User: The target is the DUF7848 domain-containing protein from Streptomyces.

Target sequence: MTDANVLLRQHQRDEHGGESTGRRIFRYVPYTIVQDASAQPEYEAYCVSGEEEDCGAGSGPCQAPGEVEEWQRRHTQETRHLRYRRSFADYAVLDRRAY

Starting minibinder sequence: NKMTMDIKAGKFNVEVDVEIISPKRMILEFELDGMKISLDVELVSNGRLRIKYEFEGPFEKLLSHKNIIYEIVLKVLMRV

Here is the predicted structure of the unmutated complex.
């Protein structure tokens, strides 16, 4: 992640840079992090029920939490398993203009 | 490389365990509002991150804290 830190510091140097065209002064703008709305998250659950070893059944990737919850409901009905670990992934963008 | 940081995000103070996997990837582990959360954060292009969340708890609760989680990620990035 040192590459991400380098990106954040490049903005600071640009703010203190001299005039490149003689008509604009760079201002300080801190970074924020925002969801990338152009990418759809994927959702998933795994059953971690069991005494000696985890069940290990999974929903597979889904496009909405409701689809995962329906898989969990069905899995519980069939197995009486109640313990789940959940995951999802998304994309985010480091955004200089949200200060 | 492993480290621990105290991060203030929103109204929460969170102790974050950080493992640097590579110049472009880190693992964060912390507890937020009673949820144990693990994040796999990877820089995939200039300024763009892929974040994989693993947690025990409802999706709705995690998603309601997503802005706080983003603030944690940013503050860790500023310090690593």

Reply: All structures and binding changes discussed here are computational predictions rather than experimental observations.

User: What does Tyr53Trp do to the starting binder?

Reply: Tyr53Trp is expected to reduce affinity. In the binder's fifth strand, tyrosine and tryptophan both pair with the backbone of target Phe88, rest against that residue and target Asp90, and hydrogen-bond to the aspartate. Elsewhere, contacts with the target's N terminus rearrange, with both gains and losses. The larger ring may fit less comfortably, but the contacts give no clear cause. The starting design remains the template, the best design so far, on which each candidate is built.

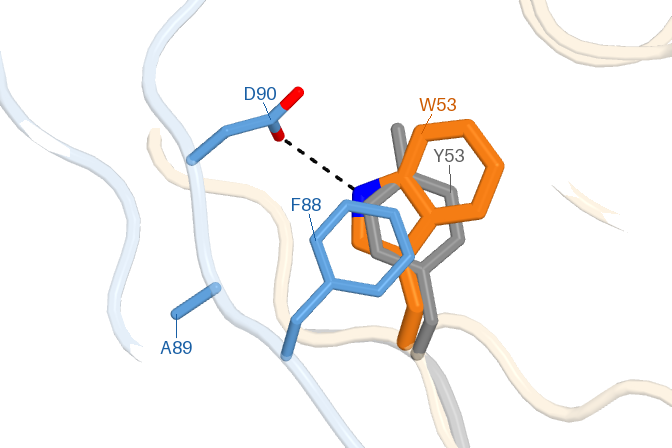
Tyr53Trp, with the old side chain in gray, the new one in orange, and target Phe88, Ala89 and Asp90 in blue. In every panel, a dashed line is a polar contact in that particular model; the text counts only contacts that most of the models share.

User: How does Gly57Ala fare?

Reply: The modelled interface improves with Gly57Ala. This binder loop position keeps its backbone hydrogen bond to target Arg86, and the backbone of neighboring binder Glu56 now bonds to that arginine too. Alanine allows fewer conformations than glycine, so it may steady the loop in a shape that suits the arginine. This candidate becomes the template.

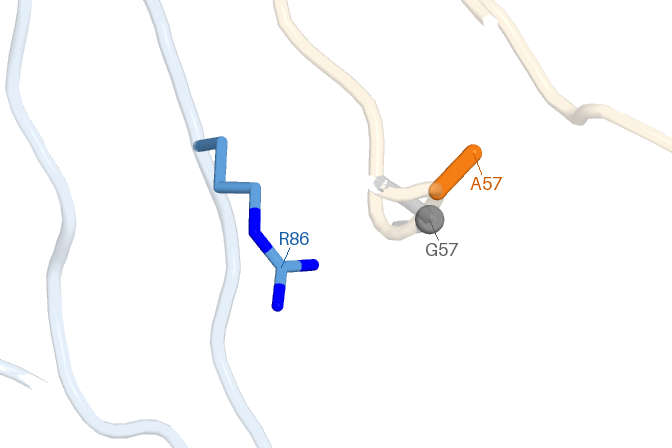
Gly57Ala beside target Arg86.

User: What about Gly47Arg?

Reply: Predicted binding is essentially unchanged. Either residue in this binder loop hydrogen-bonds to target Leu94, backbone to backbone. Arginine adds contact with target Leu7 but brings its positive charge near target Arg96, so repulsion may offset the extra packing. The template keeps glycine.

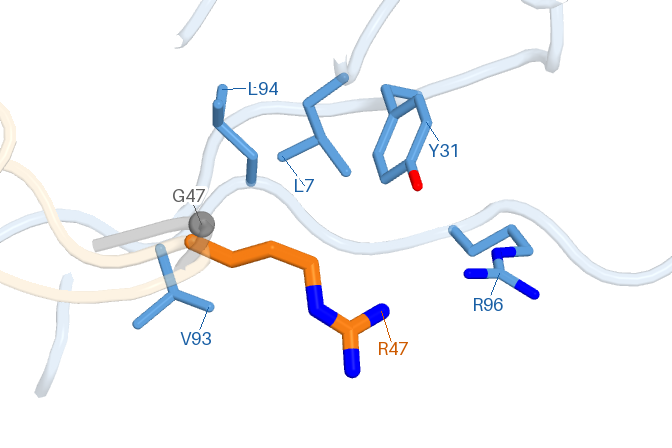
Gly47Arg with target Leu7, Tyr31, Val93, Leu94 and Arg96.

User: What happens with Tyr53Phe?

Reply: Tyr53Phe is expected to leave affinity about the same. Removing the hydroxyl costs this strand residue its hydrogen bond and packing with target Asp90, while the backbone pairing and side-chain contact with target Phe88 survive. That suggests the hydroxyl contributes little overall. Tyrosine stays in the template.

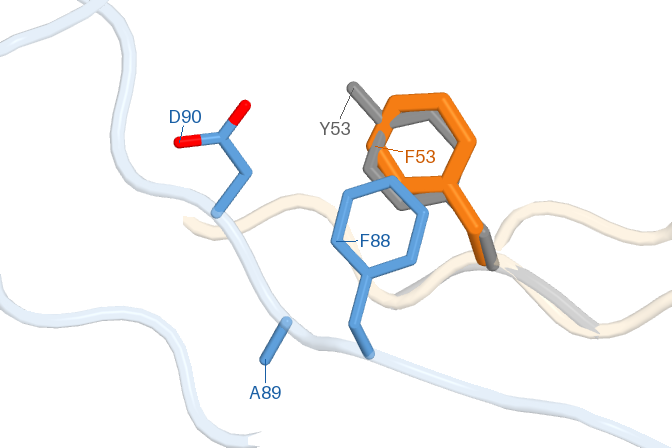
Tyr53Phe alongside target Phe88, Ala89 and Asp90.

User: And the charge reversal Arg79Glu?

Reply: The modelled interface is no better or worse. This position, at the end of the binder's helix, only grazes target Asn5 with either side chain, which probably explains why its charge matters so little. Binder Val80 gains contact with target Met1, to no evident benefit. The substitution is not carried forward.

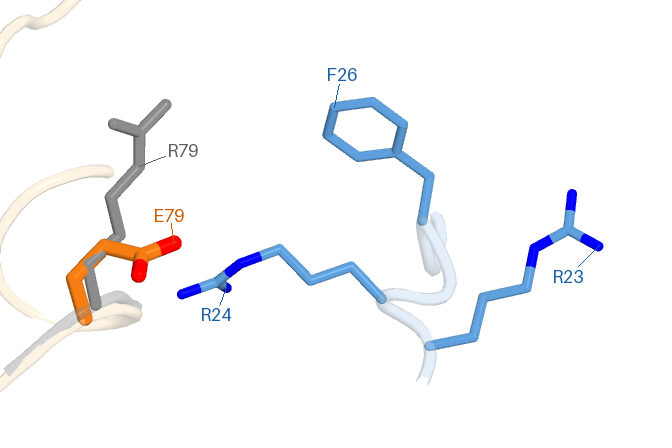
Arg79Glu with target Arg23, Arg24 and Phe26.

User: How does Lys24Asn compare with the template?

Reply: Predicted binding stays level. The lysine, in a binder loop, lies against target Asp3, whereas the shorter, neutral asparagine only brushes target Met1 and Asp3. The lysine's contact therefore seems dispensable, despite the opposite charges. The template is unchanged.

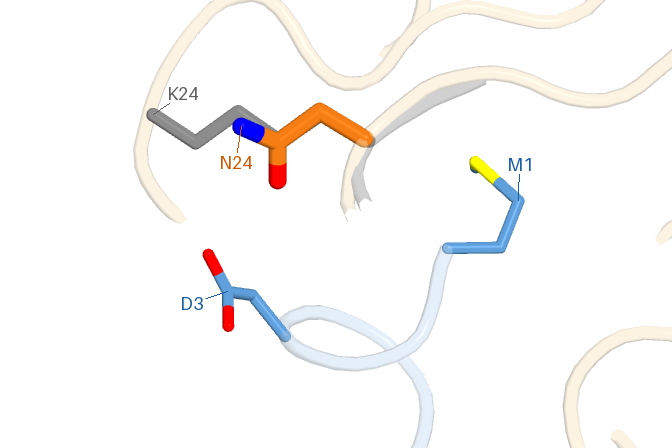
Lys24Asn with target Met1 and Asp3.

User: What does Pro23Val do next door?

Reply: It makes no appreciable difference to expected affinity. With proline, this binder loop position forms backbone hydrogen bonds with target Met1, Thr2 and Asp3; valine simply leans against the aspartate. Binder Met78 also loses its backbone bond to target Asn5. These bonds near the target's N terminus apparently add little, perhaps because water readily replaces them. Proline is retained.

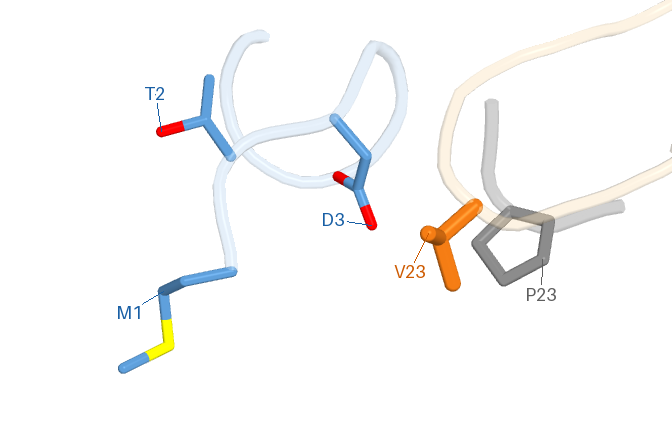
Pro23Val with target Met1, Thr2 and Asp3.

User: What is the outcome of Ile51Lys?

Reply: Predicted binding is about the same. Lysine preserves the backbone pairing between this fifth-strand position and target Asp90, and adds a salt bridge to that aspartate. However, binder Tyr53 loses its hydrogen bond to the same carboxylate, and binder Lys66 loses its salt bridge there. The new charge seems merely to displace existing partners, and the template keeps isoleucine.

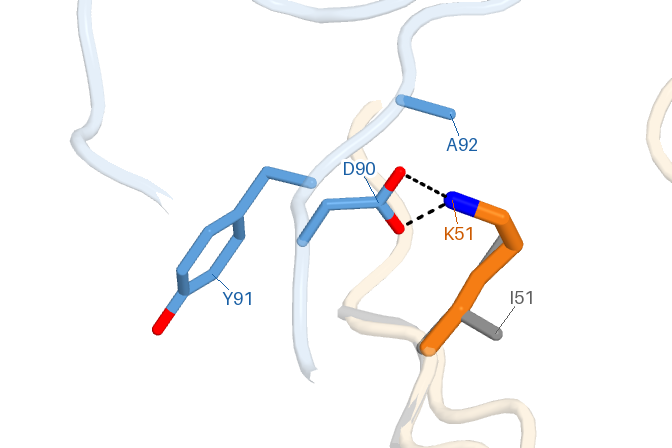
Ile51Lys alongside target Asp90, Tyr91 and Ala92.

User: And Val80Lys, at the binder's C terminus?

Reply: The modelled interface holds steady. Valine's backbone hydrogen bond to target Asn5 gives way to a glancing contact, and binder Leu77 and Met78 lose their bonds to that asparagine as well. Binder Leu77 meanwhile gains contact with target Leu8. Either this compensates or the lost bonds are worth little. The template keeps valine.

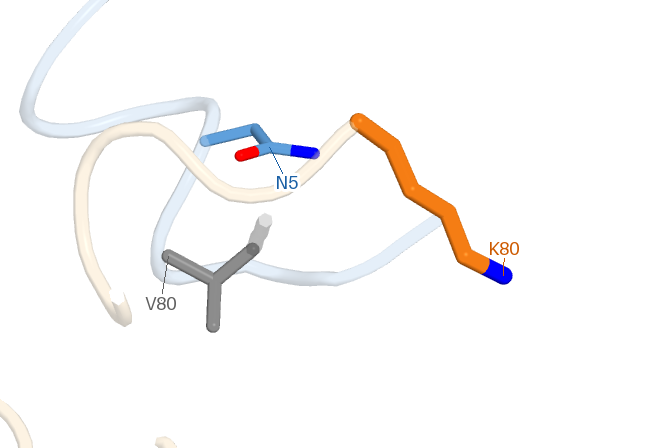
Val80Lys near target Asn5, with the old binder laid onto the new pose.

User: How does Asn46Pro turn out?

Reply: Asn46Pro is expected to enhance affinity. In the loop joining the binder's fourth and fifth strands, asparagine rests against target Leu7, while proline only skims target His11. Binder Leu43 takes up contact with target Leu7, and binder Leu77 and Met78 lose their backbone bonds to target Asn5. These exchanges do not obviously explain the gain. Proline's ring may instead stiffen the turn leading into the strand that pairs with the target. The substitution joins Gly57Ala in the template.

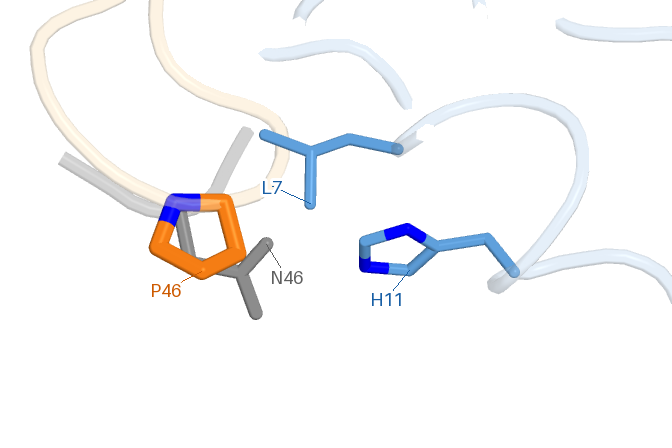
Asn46Pro with target Leu7 and His11.

User: What about Tyr53Arg?

Reply: Predicted binding is improved. Arginine keeps the strand's backbone pairing and side-chain contact with target Phe88, and replaces tyrosine's hydrogen bond to target Asp90 with a salt bridge. Nearby, binder Phe55 gains contact with target Ser87, while the losses include binder Lys66's salt bridge to target Asp90 and binder Phe59's contact with target Phe88. A flexible polar side chain may suit this spot better than a rigid ring, but with so much shifting, the new salt bridge cannot simply take the credit. This candidate is the new template.

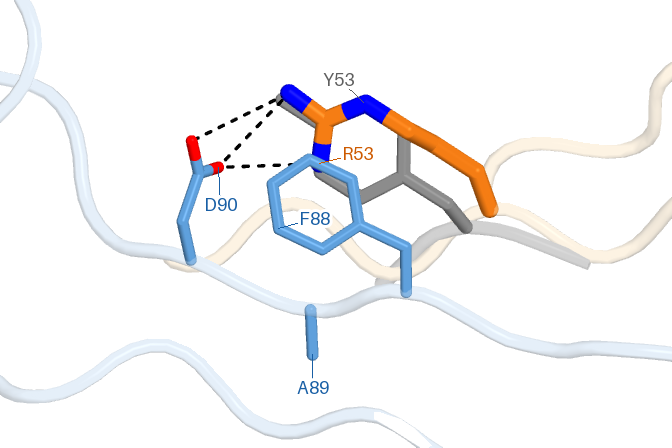
Tyr53Arg alongside target Phe88, Ala89 and Asp90.

User: What does Pro23Glu do on this template?

Reply: Expected affinity hardly moves. The binder's loop proline now makes only faint contact with target Met1, Thr2 and Asp3. Glutamate just reaches target Arg9 without forming a salt bridge, so its charge appears to find no firm partner. It is not adopted.

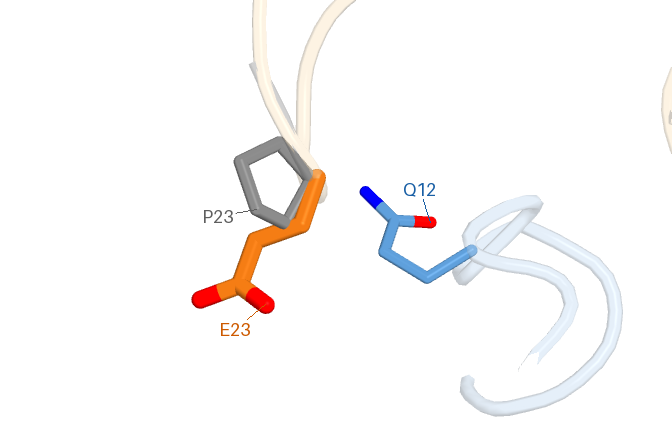
Pro23Glu with target Gln12, the old binder superimposed on the new pose.

User: And a hydrophobic residue there, Pro23Leu?

Reply: Predicted binding is again unchanged. Leucine trades proline's faint contacts for similarly light ones with target Asp3 and Ala4. A hydrophobic side chain helps mainly when it is buried, and this loop seems to face no pocket. The template keeps proline, although valine, glutamate and leucine are all tolerated.

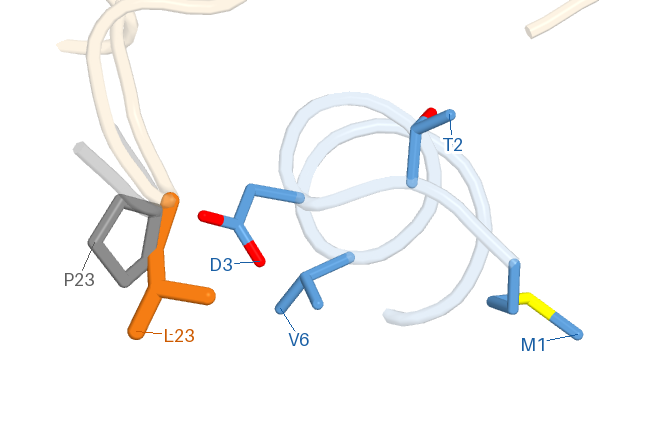
Pro23Leu with target Met1, Thr2, Asp3 and Val6.

User: How does Arg53Gln compare?

Reply: The modelled interface is about as good as the template's. Glutamine gives up the salt bridge to target Asp90 but keeps the backbone pairing and packing with target Phe88, and binder Tyr70 regains contact with target Val34. Positive charge thus appears unnecessary at this strand position. A preference for a slender, flexible polar chain would fit arginine and glutamine faring alike, tyrosine and phenylalanine less well, and bulky tryptophan worst. Arginine stays.

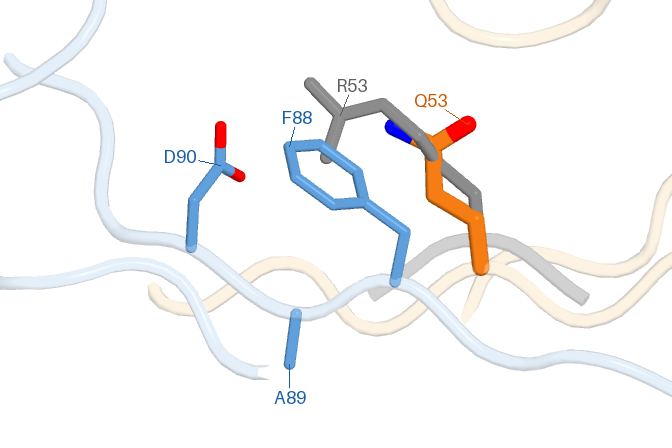
Arg53Gln alongside target Phe88, Ala89 and Asp90.

User: What is predicted for Arg50Lys?

Reply: Arg50Lys leaves predicted binding where it is. In the binder's fifth strand, both side chains lie against target Tyr91. Each offers the aromatic ring a long aliphatic stretch and a positive tip, which plausibly makes them interchangeable. The template retains arginine.

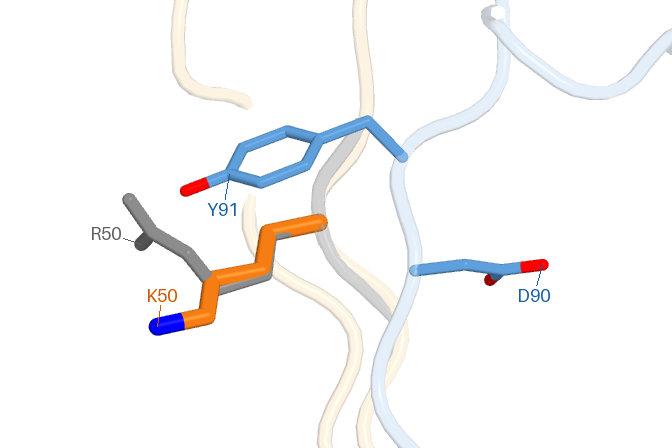
Arg50Lys beside target Asp90 and Tyr91.

User: What happens with Phe59Leu?

Reply: The modelled interface deteriorates. From the binder's helix, phenylalanine nestles among target Tyr43, Pro65, Val68 and Arg86, whereas leucine reaches only the tyrosine and proline. Binder Glu56 and Ala57 also lose their backbone hydrogen bonds to target Arg86, and binder Lys66 loses touch with target Phe88. A new contact between binder Glu54 and target Arg85 does not make up for this. The broad ring probably both fills this largely hydrophobic site and helps position the target arginine against the binder loop. Phenylalanine remains in the template.

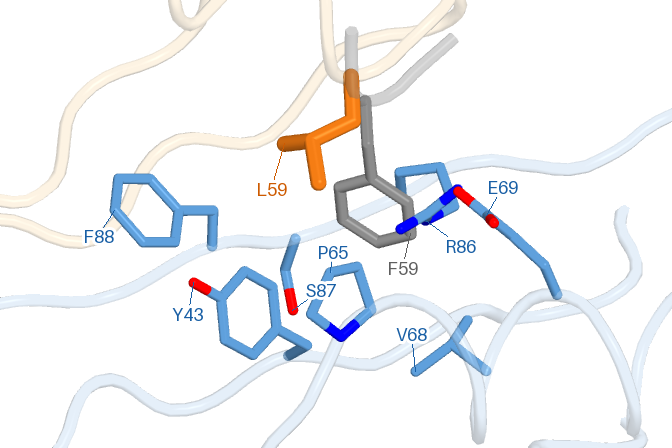
Phe59Leu among target Tyr43, Pro65, Val68, Arg86 and Phe88.

User: How does Lys24Met fare?

Reply: No real change in affinity is expected. In the current template, this binder loop lysine has no lasting contact with the target, and methionine makes none either, so its nonpolar chain presumably has nothing to engage. Lysine is kept.

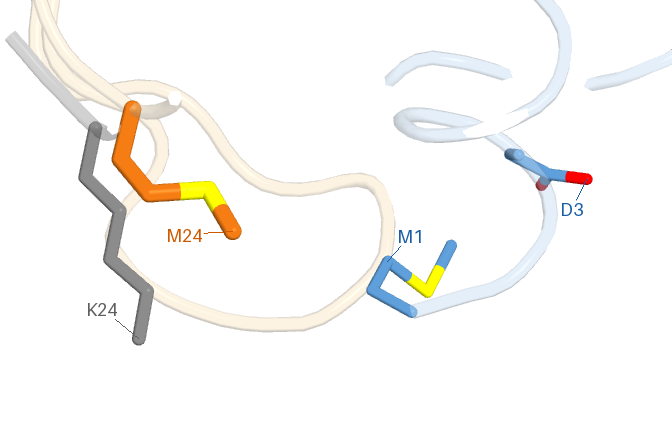
Lys24Met with target Met1 and Asp3.

User: And Lys24Trp?

Reply: Predicted binding is much the same. Like lysine, the large tryptophan finds no persistent partner on the target, and binder Leu77 loses contact with target Leu94 without apparent cost. Together with the asparagine and methionine candidates, this suggests that the position lies outside the working interface. The template stays as it is.

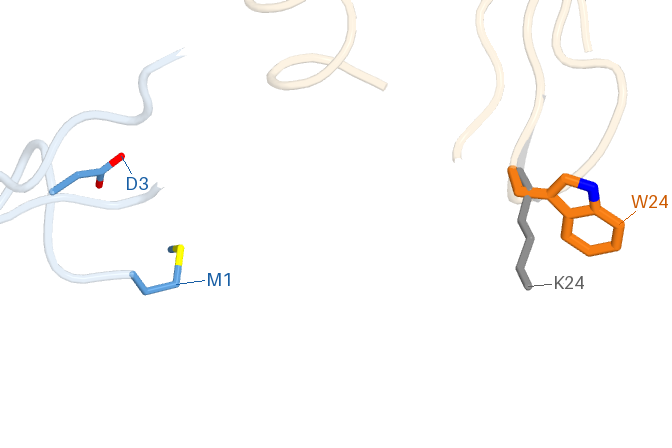
Lys24Trp with target Met1 and Asp3.

User: Which design is best overall?

Reply: It is the template carrying Asn46Pro + Tyr53Arg + Gly57Ala. Its predicted binding is greatly improved over the starting design, and its interface is modelled with confidence.

Final sequence: NKMTMDIKAGKFNVEVDVEIISPKRMILEFELDGMKISLDVELVSPGRLRIKREFEAPFEKLLSHKNIIYEIVLKVLMRV

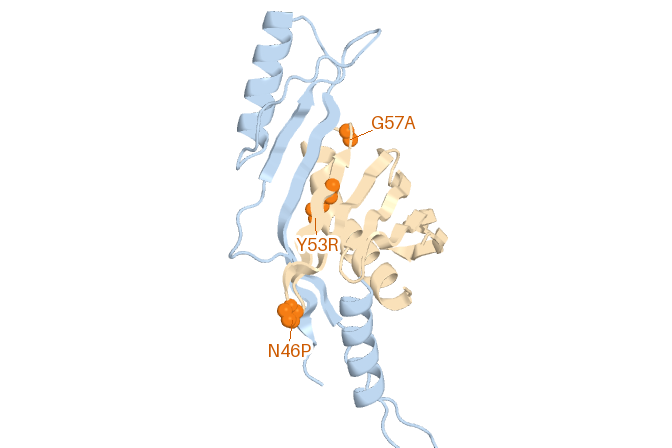
The whole final complex, with the target in pale blue, the binder in pale orange, and the side chains from Asn46Pro + Tyr53Arg + Gly57Ala as orange spheres.

User: What does this target want from a binder?

Reply: The predictions favor a binder that pairs with the target strand running from Arg86 to Leu94. Binder Gly47, Leu49, Ile51, Arg53 and Phe55 supply the backbone hydrogen bonds. Alongside, binder Arg48 forms a salt bridge with target Asp36, and binder Glu56 with target Arg83 and Arg85. The binder's helix adds a second surface: its Leu62, Leu63 and Lys66 meet target Phe88, and its Tyr70, Val73 and Leu74 cover target Ile33. Most of these roles rest on modelled contacts alone.

Among the substituted binder positions, the predictions favor an aromatic ring at 59, a flexible polar chain such as arginine or glutamine at 53, and more constrained loop residues at either end of the pairing strand, namely proline at 46 and alanine at 57. Arginine and lysine serve equally at 50.

They disfavor shrinking binder Phe59 to leucine or placing tryptophan at binder position 53. Little is expected from adding positive charge near target Arg96, from competing for target Asp90 with a lysine at binder position 51, or from varying the binder's peripheral positions 23, 24, 79 and 80.